Substitutions in an antibody Fv modelled against a DUF4387 family protein

The target was a DUF4387 family protein from Alphaproteobacteria.

Target sequence: MAKLKDVARYVRSKAAGPFWITVDIFFPSRDVYDISRDAAGLATTAIEQALRLDPGSAKRVDVPDLAVIKYAYPRRHAQGGAFERDMHGGQQFVPLLELEI

Starting Fv, with heavy (HC) and light (LC) chains each numbered sequentially: VH: QVQLVQSGAEVKKPGSSVKVSCKASGGTLNNYAVNWVRQAPGQGLEWMGGILPIYGMTNYAQKFQGRVTITADKSTSTAYMELSSLRSEDTAVYYCARDLSSYDYGPNAMGVWGQGTTVTVSS VL: QSVLTQPPSASGTPGQRVTISCSGSSSNIGLQDVNWYQQLPGTAPKLLIYDNDERPSGVPDRFSGSKSGTSASLAISGLQSEDEADYYCAAIDIDRPALVFGGGIKLTVL

The predicted pose of the binder on its target:
């Protein structure tokens, strides 16, 4: 198994509209995307667990032509989240870097 | 330049539903947050809910939870807002608004507004 | 009963500087960026300021925004008759959660 940071070309997150965070995982090629896309660690449930989201709250969309997996989820309340000071959502992806896939 | 073109004015009876459309022309909604905001006569702006069209992910103001449904059709770059169980106090102008920038980058602010759709609810 | 509080009206004369206030709480303005919307009579709102102090393309630099603590301000220098409009502050409130607006302030140019 490999860590996401060692397989992905780039991982980012951002606030999307007023209430959501998006996380994008860019792979270095379509071939790496095709190999990785079915990994258990990239299942929506695994992402929810790694980000400490409510079960079922995230949605995944694949964009194979760009070798990207996209996730979206509701923003956390300030008093409830480790990311409460991240107003633009740019640091939300950090727990995923060590994720085994 | 992107424009948001909304469906025409509606006159509705109490208890019925209305569905307002919002179509992007000269651009897309797909990778942008889209919000619905209404304004009753002589009143301020009131947020109803929003959607991320690619994901189909929605959030609704508590006041409208259970009565409002926001959807999007990615193939036509059109968003929809449906409000059910209409009452006279739902008489308002209904606006759709797209964020200024794609949520992949840029600010989270409603930079592009539709022209508004007047919905009149009367007995 | 808007979540964000704005005075109901303000006035100024051409050429003057006017400051429009918006008051919130730690769950909205204290932790979230403020946007400002201008609504001319009979028209849709228009984004005037985003991220507290940024102007979209096409908005003159005589419009400026600022934020301090749980309050935000919109300043209009060199006031012109076409600035007569309603002005709304807006922010996310993380506890509702919701997008929340001020009640709007009617600016009259005398």
């Amino acid at each position: 198994m490999a860590k996401l940071k060692d397989v992905a070309r780039y991982v980012r997150s951002k606030a999307a509209g007023p209430f959501w965070i998006t996380v994008d995982i860019f792979f270095p090629s379509r071939d790496v995307y095709d190999i990785s896309r079915d990994a258990a660690g990239l299942a929506t449930t695994a992402i929810e667990q790694a980000l400490r989201l409510d079960p079922g709250s995230a949605k995944r969309v694949d964009v194979p032509d760009l070798a990207v997996i996209k996730y979206a989820y509701p923003r956390r309340h300030a008093q409830g989240g480790a990311f409460e000071r991240d107003m633009h959502g740019g640091q939300q992806f950090v727990p995923l870097l060590e994720l085994e896939i | 330049q992107v424009q948001l073109v909304q469906s025409g004015a509606e006159v509705k009876k109490p208890g019925s539903s209305v569905k307002v459309s919002c179509k992007a022309s000269g651009g897309t909604l797909n990778n942008y947050a889209v919000n619905w905001v209404r304004q009753a006569p002589g009143q301020g702006l009131e947020w109803m809910g929003g959607i991320l069209p690619i994901y189909g992910m929605t959030n609704y103001a508590q006041k409208f939870q259970g009565r409002v449904t926001i959807t999007a059709d990615k193939s036509t770059s059109t968003a929809y807002m449906e409000l059910s169980s209409l009452r006279s106090e739902d008489t308002a102008v209904y606006y759709c608004a797209r964020d200024l920038s794609s949520y992949d980058y840029g600010p989270n602010a409603m930079g592009v507004w539709g022209q508004g759709t007047t919905v009149t609810v009367s007995s | 009963q808007s979540v964000l509080t704005q005075p109901p009206s303000a006035s100024g004369t051409p050429g003057q500087r006017v400051t429009i206030s918006c008051s919130g709480s730690s769950s909205n303005i204290g932790l979230q960026d403020v946007n400002w919307y201008q609504q001319l009579p009979g028209t849709a709102p228009k984004l005037l300021i985003y991220d507290n102090d940024e102007r979209p393309s096409g908005v003159p630099d005589r419009f400026s925004g600022s934020k301090s603590g749980t309050s935000a301000s919109l300043a209009i220098s060199g006031l012109q008759s076409e600035d007569e409009a309603d002005y709304y502050c807006a922010a996310i409130d993380i506890d509702r959660p919701a997008l929340v607006f001020g009640g709007g302030i009617k600016l009259t140019v005398l």

All structures and effects on binding were computed rather than measured.

Design 1. HC Tyr55 in CDR-H2 was changed to Phe. The tyrosine lay across target strand residues Thr22, Val61, Lys70, Tyr71 and Ala72. The variant was predicted to be about as able to bind as the starting Fv, which remained the parent sequence. Phe55 kept these contacts and added target Lys59, suggesting that the ring alone sufficed in this background.

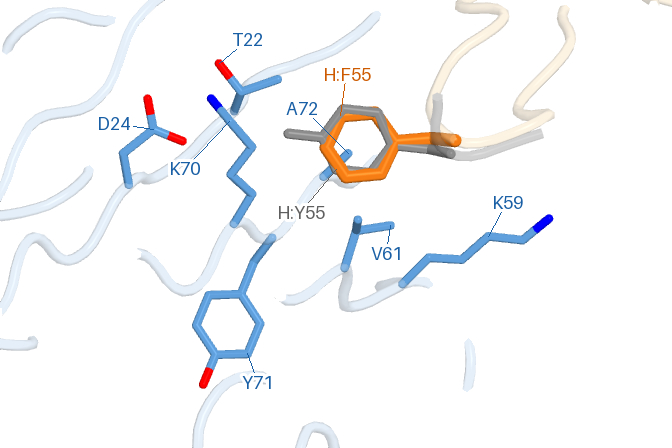
HC Tyr55 (gray) to Phe (orange), with target residues including Thr22, Lys59, Val61 and Lys70 in blue. The close-ups each come from a single predicted structure, whose polar contacts are dashed; some don't hold up in repeat predictions, and the text doesn't count them.

Design 2. HC Ala33 in CDR-H1, which only grazed target Gly17 and Trp20, was changed to Val. Against the parent sequence, this was predicted to give a far better binder, and it was carried forward. Val33 rested against target Pro18 and Trp20, probably filling nonpolar space that alanine left open. HC Tyr103 and Asp104 gained backbone hydrogen bonds to target Gly17 and Lys14, respectively, while HC Leu52 lost target Ala16 and HC Ile54 lost target Val61.

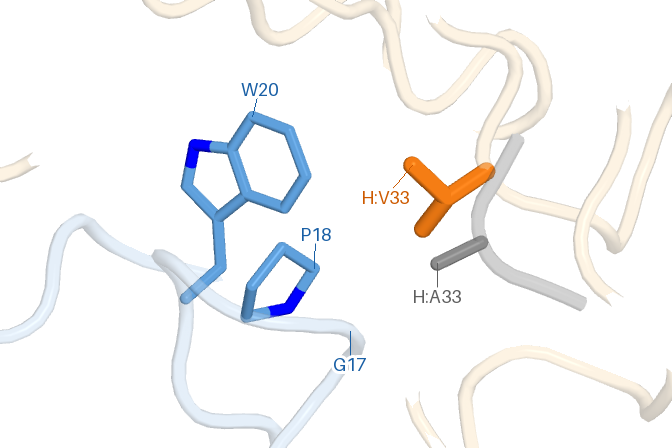
HC Ala33 to Val, with target Gly17, Pro18 and Trp20.

Design 3. HC Tyr55 to Phe was tested in the HC Val33 background, where the tyrosine touched target Lys59, Val61, Lys70 and Ala72. Following the substitution, the modelled complex was less stable, and Tyr55 was kept. Phe55 added contact with target Tyr71 and a backbone hydrogen bond to Lys59. However, HC Val33 and Asn108 both lost target Pro18, and HC Tyr103 lost its hydrogen bond to target Gly17. These losses may have outweighed the local gains.

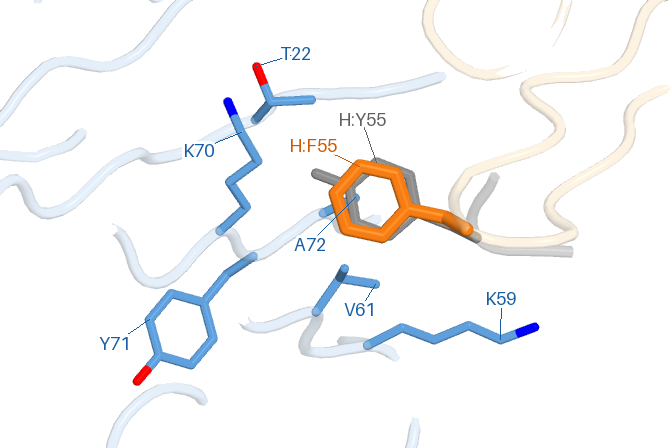
HC Tyr55 to Phe, with target Lys59, Val61, Lys70, Tyr71 and Ala72.

Design 4. LC Leu99 in CDR-L3, in marginal contact with target Phe19, was changed to Trp. Predicted affinity turned out higher, and the substitution joined the parent sequence. Trp99 made fuller contact with Phe19, although HC Val33 no longer touched target Pro18. The broad indole ring presumably covered the aromatic side chain on this target loop better than leucine could.

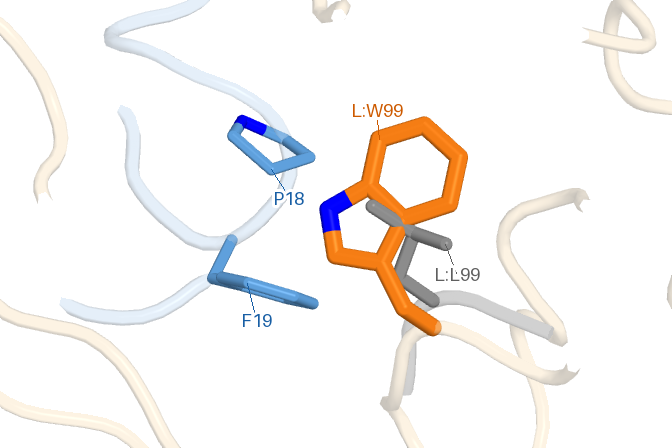
LC Leu99 to Trp, beside target Pro18 and Phe19.

Design 5. LC Pro97 in CDR-L3, which rested on target Phe19, was changed to Met. The variant was expected to be about equally able to bind and was not adopted. Met97 maintained the Phe19 contact and extended to target Arg75 and His77. Contact between a flexible side chain and these polar residues may have been worth little.

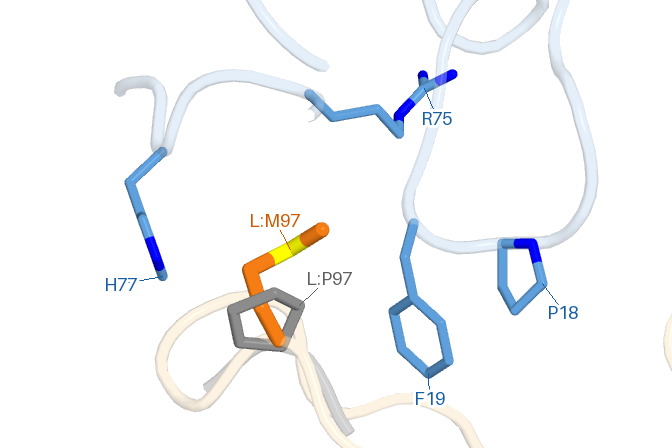
LC Pro97 to Met, with target Phe19, Arg75 and His77.

Design 6. HC Asn108 in CDR-H3, which lay against target Gly17 and Pro18, was changed to Tyr. Relative to the parent sequence, predicted binding was essentially unchanged, and Asn108 stayed. Tyr108 touched the same residues and formed a hydrogen bond to the Gly17 backbone, while HC Tyr55 lost target Lys59. The site seemed to accept a larger residue that preserved the original contacts.

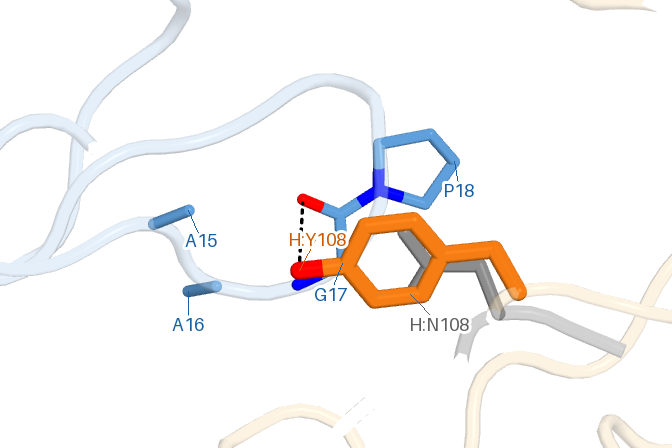
HC Asn108 to Tyr, with target Ala15, Ala16, Gly17 and Pro18.

Design 7. HC Met57 in CDR-H2 was changed to Phe. The methionine sat among target Trp20, Lys59, Ala72, Tyr73 and Pro74. The resulting complex was computed to be far less stable, and the substitution was discarded. Phe57 kept these neighbours except Pro74, and HC Tyr55 lost target Lys59. A rigid ring probably could not follow this surface as closely as the flexible methionine did.

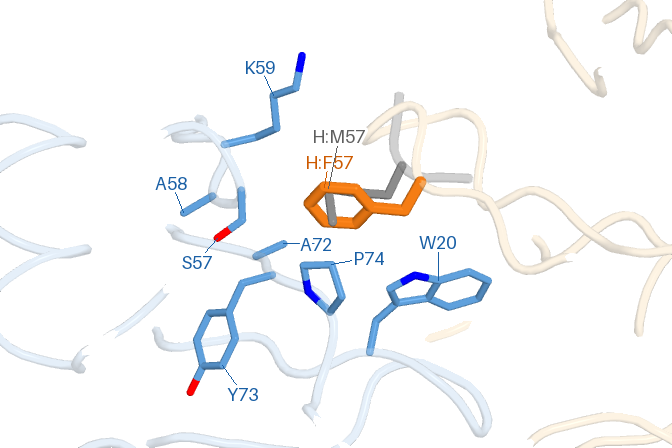
HC Met57 to Phe, among target Trp20, Lys59, Ala72, Tyr73 and Pro74.

Design 8. HC Asn108, in contact with target Gly17 and Pro18, was changed to Gln. Computed affinity was lower, so the parent sequence was retained. Gln108 touched Pro18 but no longer Gly17. Since both asparagine and the bulkier tyrosine had reached Gly17, losing that contact was a likelier cause than size alone.

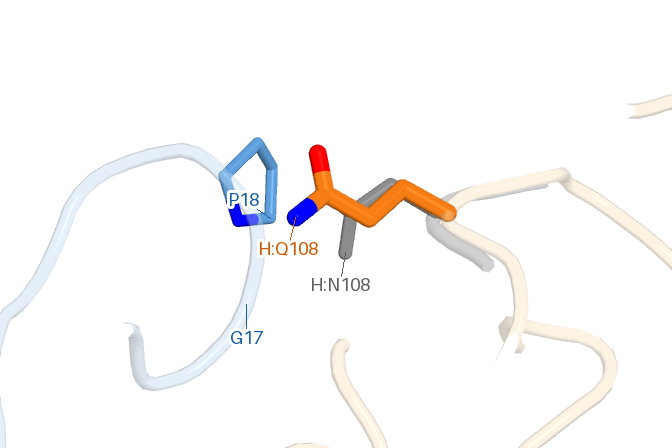
HC Asn108 to Gln, beside target Gly17 and Pro18.

Design 9. HC Tyr55 to Phe was tested with both HC Val33 and LC Trp99 present. Here the tyrosine formed a hydrogen bond to target Thr22 and touched Lys59, Val61, Lys70 and Ala72. The variant was predicted to be better able to bind and became the parent sequence. Phe55 replaced the hydrogen bond with close packing against Thr22 and kept the other contacts. A wholly nonpolar ring may have suited this arrangement, which avoided the losses seen in design 3. The differing outcomes of designs 1, 3 and 9 suggested that the effect of removing the hydroxyl depended on the surrounding interface.

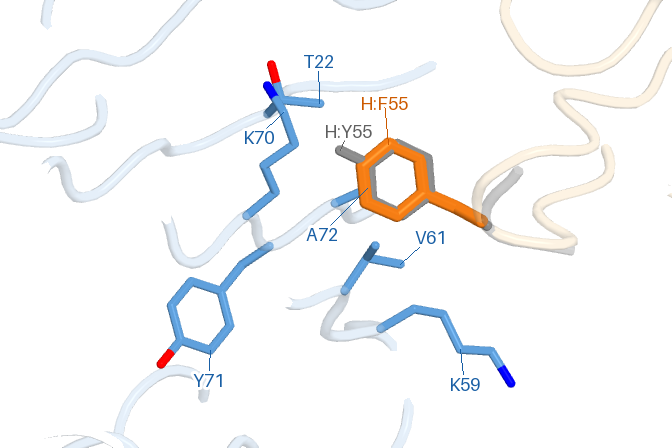
HC Tyr55 to Phe, with target Thr22, Lys59, Val61, Lys70 and Ala72.

Design 10. HC Leu52 in CDR-H2, which leaned on target Trp20, was changed to Ile. Against the parent sequence, this was predicted to give a far poorer binder, and Leu52 was kept. Ile52 still touched Trp20, but other contacts shifted. HC Trp47 moved from target Phe19 to Pro18, HC Phe55 lost target Thr22, and HC Met57 lost target Pro74. HC Val33 and Ile54 gained target Ala16 and Val61, respectively. Branching nearer the backbone may have altered how the heavy chain sat on the target.

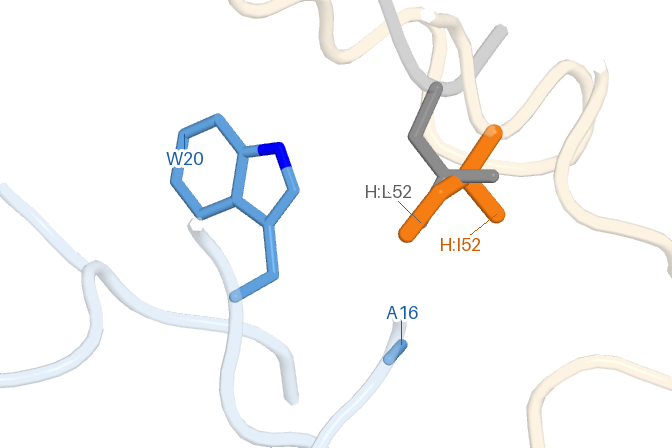
HC Leu52 to Ile, with target Ala16 and Trp20.

Design 11. HC Asn59 in CDR-H2, which touched target Phe19, was changed to Phe. Following this substitution, the predicted complex was less stable, and the variant was set aside. Phe59 contacted both target Phe19 and Trp20, so the contacts did not explain the decline. The ring may have been too bulky for a patch already surrounded by large side chains.

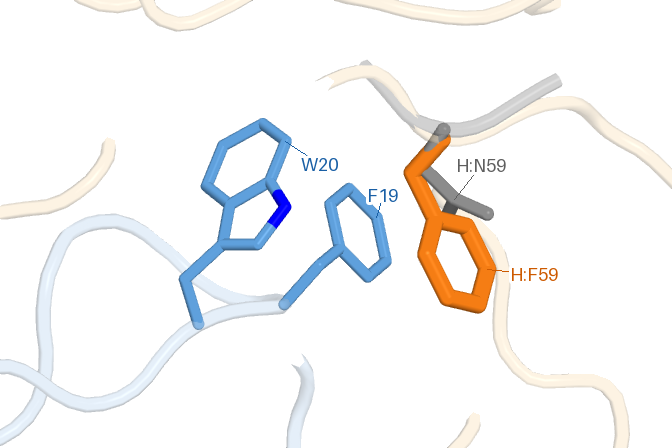
HC Asn59 to Phe, beside target Phe19 and Trp20.

Design 12. HC Asn59, lying against target Phe19, was changed to Asp. Modelled affinity turned out lower, and Asn59 was retained. Asp59 still touched Phe19, but HC Phe55 lost target Thr22, and HC Tyr103 and Asp104 lost their backbone hydrogen bonds to target Gly17 and Lys14. Tyr103 bonded to Lys14 instead, while HC Val33 and Trp47 gained target Ala16 and Pro18, respectively. As aspartate closely matches asparagine in size, placing a charge beside the nonpolar Phe19 was a plausible cause.

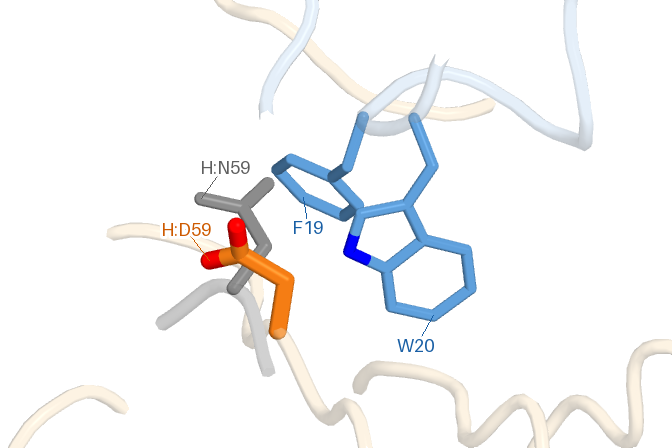
HC Asn59 to Asp, beside target Phe19 and Trp20.

Design 13. LC Pro97, in contact with target Phe19, was changed to Asn. The variant was predicted to bind about as well as the parent sequence and was not carried forward. Asn97 only brushed target Phe19 and His77, while LC Ile94 gained contact with His77. Either that gain compensated, or the proline contact had contributed little.

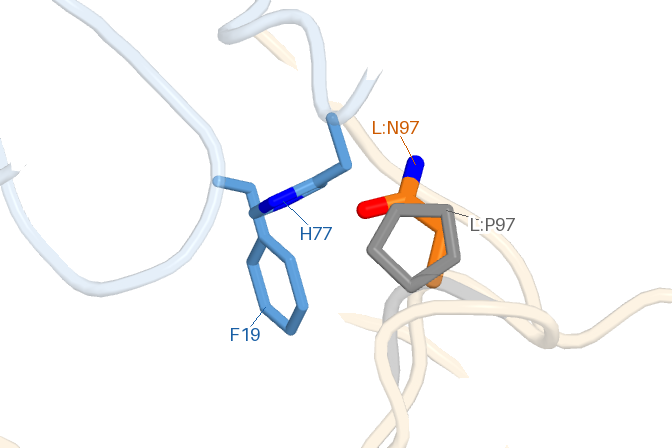
LC Pro97 to Asn, with target Phe19 and His77.

Design 14. HC Met57, set among target Trp20, Lys59, Ala72, Tyr73 and Pro74, was changed to Tyr. Compared with the parent sequence, the variant was predicted to be a much poorer binder, and Met57 stayed. Tyr57 lost target Tyr73 and Pro74, and HC Phe55 lost target Thr22. Together with design 7, this suggested that an aromatic ring fitted poorly here, with or without a hydroxyl.

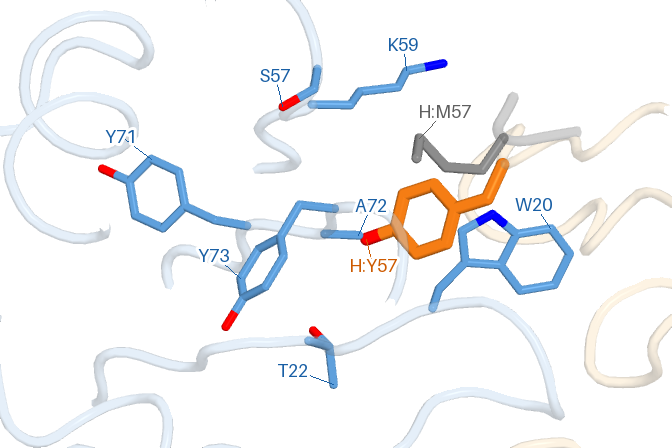
HC Met57 to Tyr, with target Trp20, Thr22, Lys59, Ala72 and Tyr73.

Design 15. LC Ala98 in CDR-L3, which scarcely reached target Phe19, was changed to Ile. The modelled complex was about equally stable, and Ala98 was kept. Ile98 likewise made only glancing contact with Phe19, so its added nonpolar bulk probably lay outside the interface.

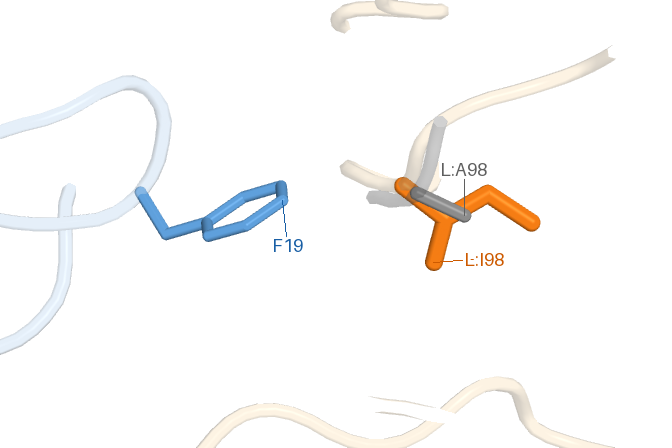
LC Ala98 to Ile, with target Phe19.

Design 16. LC Pro97, resting against target Phe19, was changed to Thr. Predicted affinity was essentially unchanged, and the parent sequence was retained. Thr97 exchanged the Phe19 contact for a hydrogen bond to target His77. As with methionine and asparagine, a different set of contacts made little difference, consistent with a tolerant position.

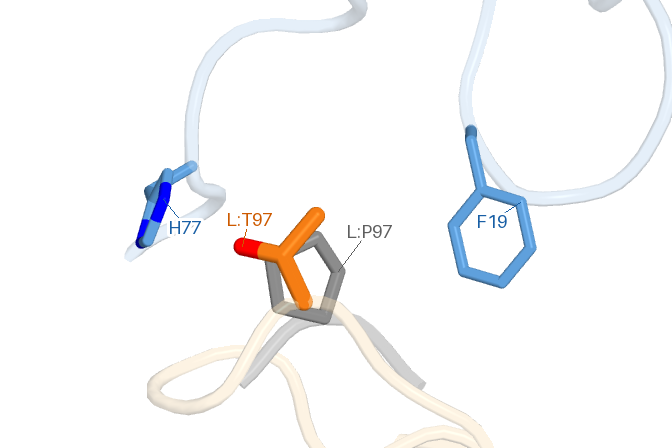
LC Pro97 to Thr, with target Phe19 and His77.

The best sequence overall was design 9, which combined HC Ala33 to Val, LC Leu99 to Trp and HC Tyr55 to Phe. It was predicted to bind far better than the starting Fv, and its interface was modelled with confidence.

Final sequence: VH: QVQLVQSGAEVKKPGSSVKVSCKASGGTLNNYVVNWVRQAPGQGLEWMGGILPIFGMTNYAQKFQGRVTITADKSTSTAYMELSSLRSEDTAVYYCARDLSSYDYGPNAMGVWGQGTTVTVSS VL: QSVLTQPPSASGTPGQRVTISCSGSSSNIGLQDVNWYQQLPGTAPKLLIYDNDERPSGVPDRFSGSKSGTSASLAISGLQSEDEADYYCAAIDIDRPAWVFGGGIKLTVL

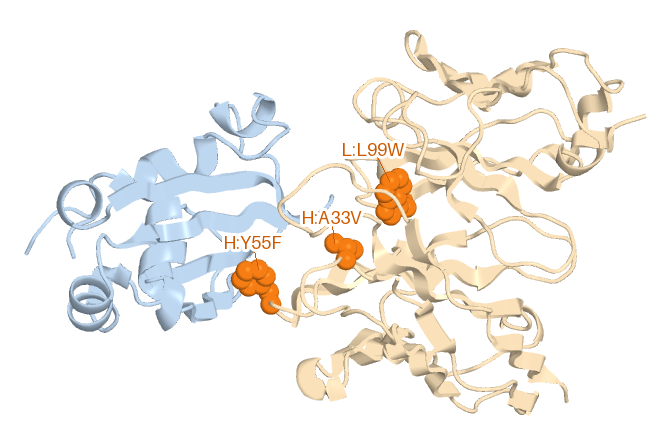
The whole final complex, with the target in pale blue, the Fv in pale orange, and HC Val33, HC Phe55 and LC Trp99 as orange spheres.

The predictions favored close, largely nonpolar coverage of target Pro18, Phe19 and Trp20. HC Val33, Leu52 and Met57 met Trp20, while HC Trp47 in the framework, HC Asn59 and LC Ile92, Pro97 and Trp99 surrounded Phe19. HC Phe55 and Met57 covered the neighbouring target strands. In CDR-H3, HC Tyr103 and Asp104 supplied backbone hydrogen bonds to target Gly17 and Lys14.

Among the side chains compared, the models preferred valine to the smaller alanine at HC 33, a large aromatic at LC 99, leucine at HC 52, flexible methionine at HC 57 and a small neutral amide at HC 59. At HC 108 they favored residues that reached both target Gly17 and Pro18, as asparagine and tyrosine did. At HC 55, phenylalanine surpassed tyrosine only in the background containing both HC Val33 and LC Trp99. The substitutions at LC 97 and 98 made little difference, and extra contacts alone did not ensure better predicted binding. The predictions weighed against glutamine at HC 108 and phenylalanine or aspartate at HC 59, and most heavily against isoleucine at HC 52 and aromatic rings at HC 57.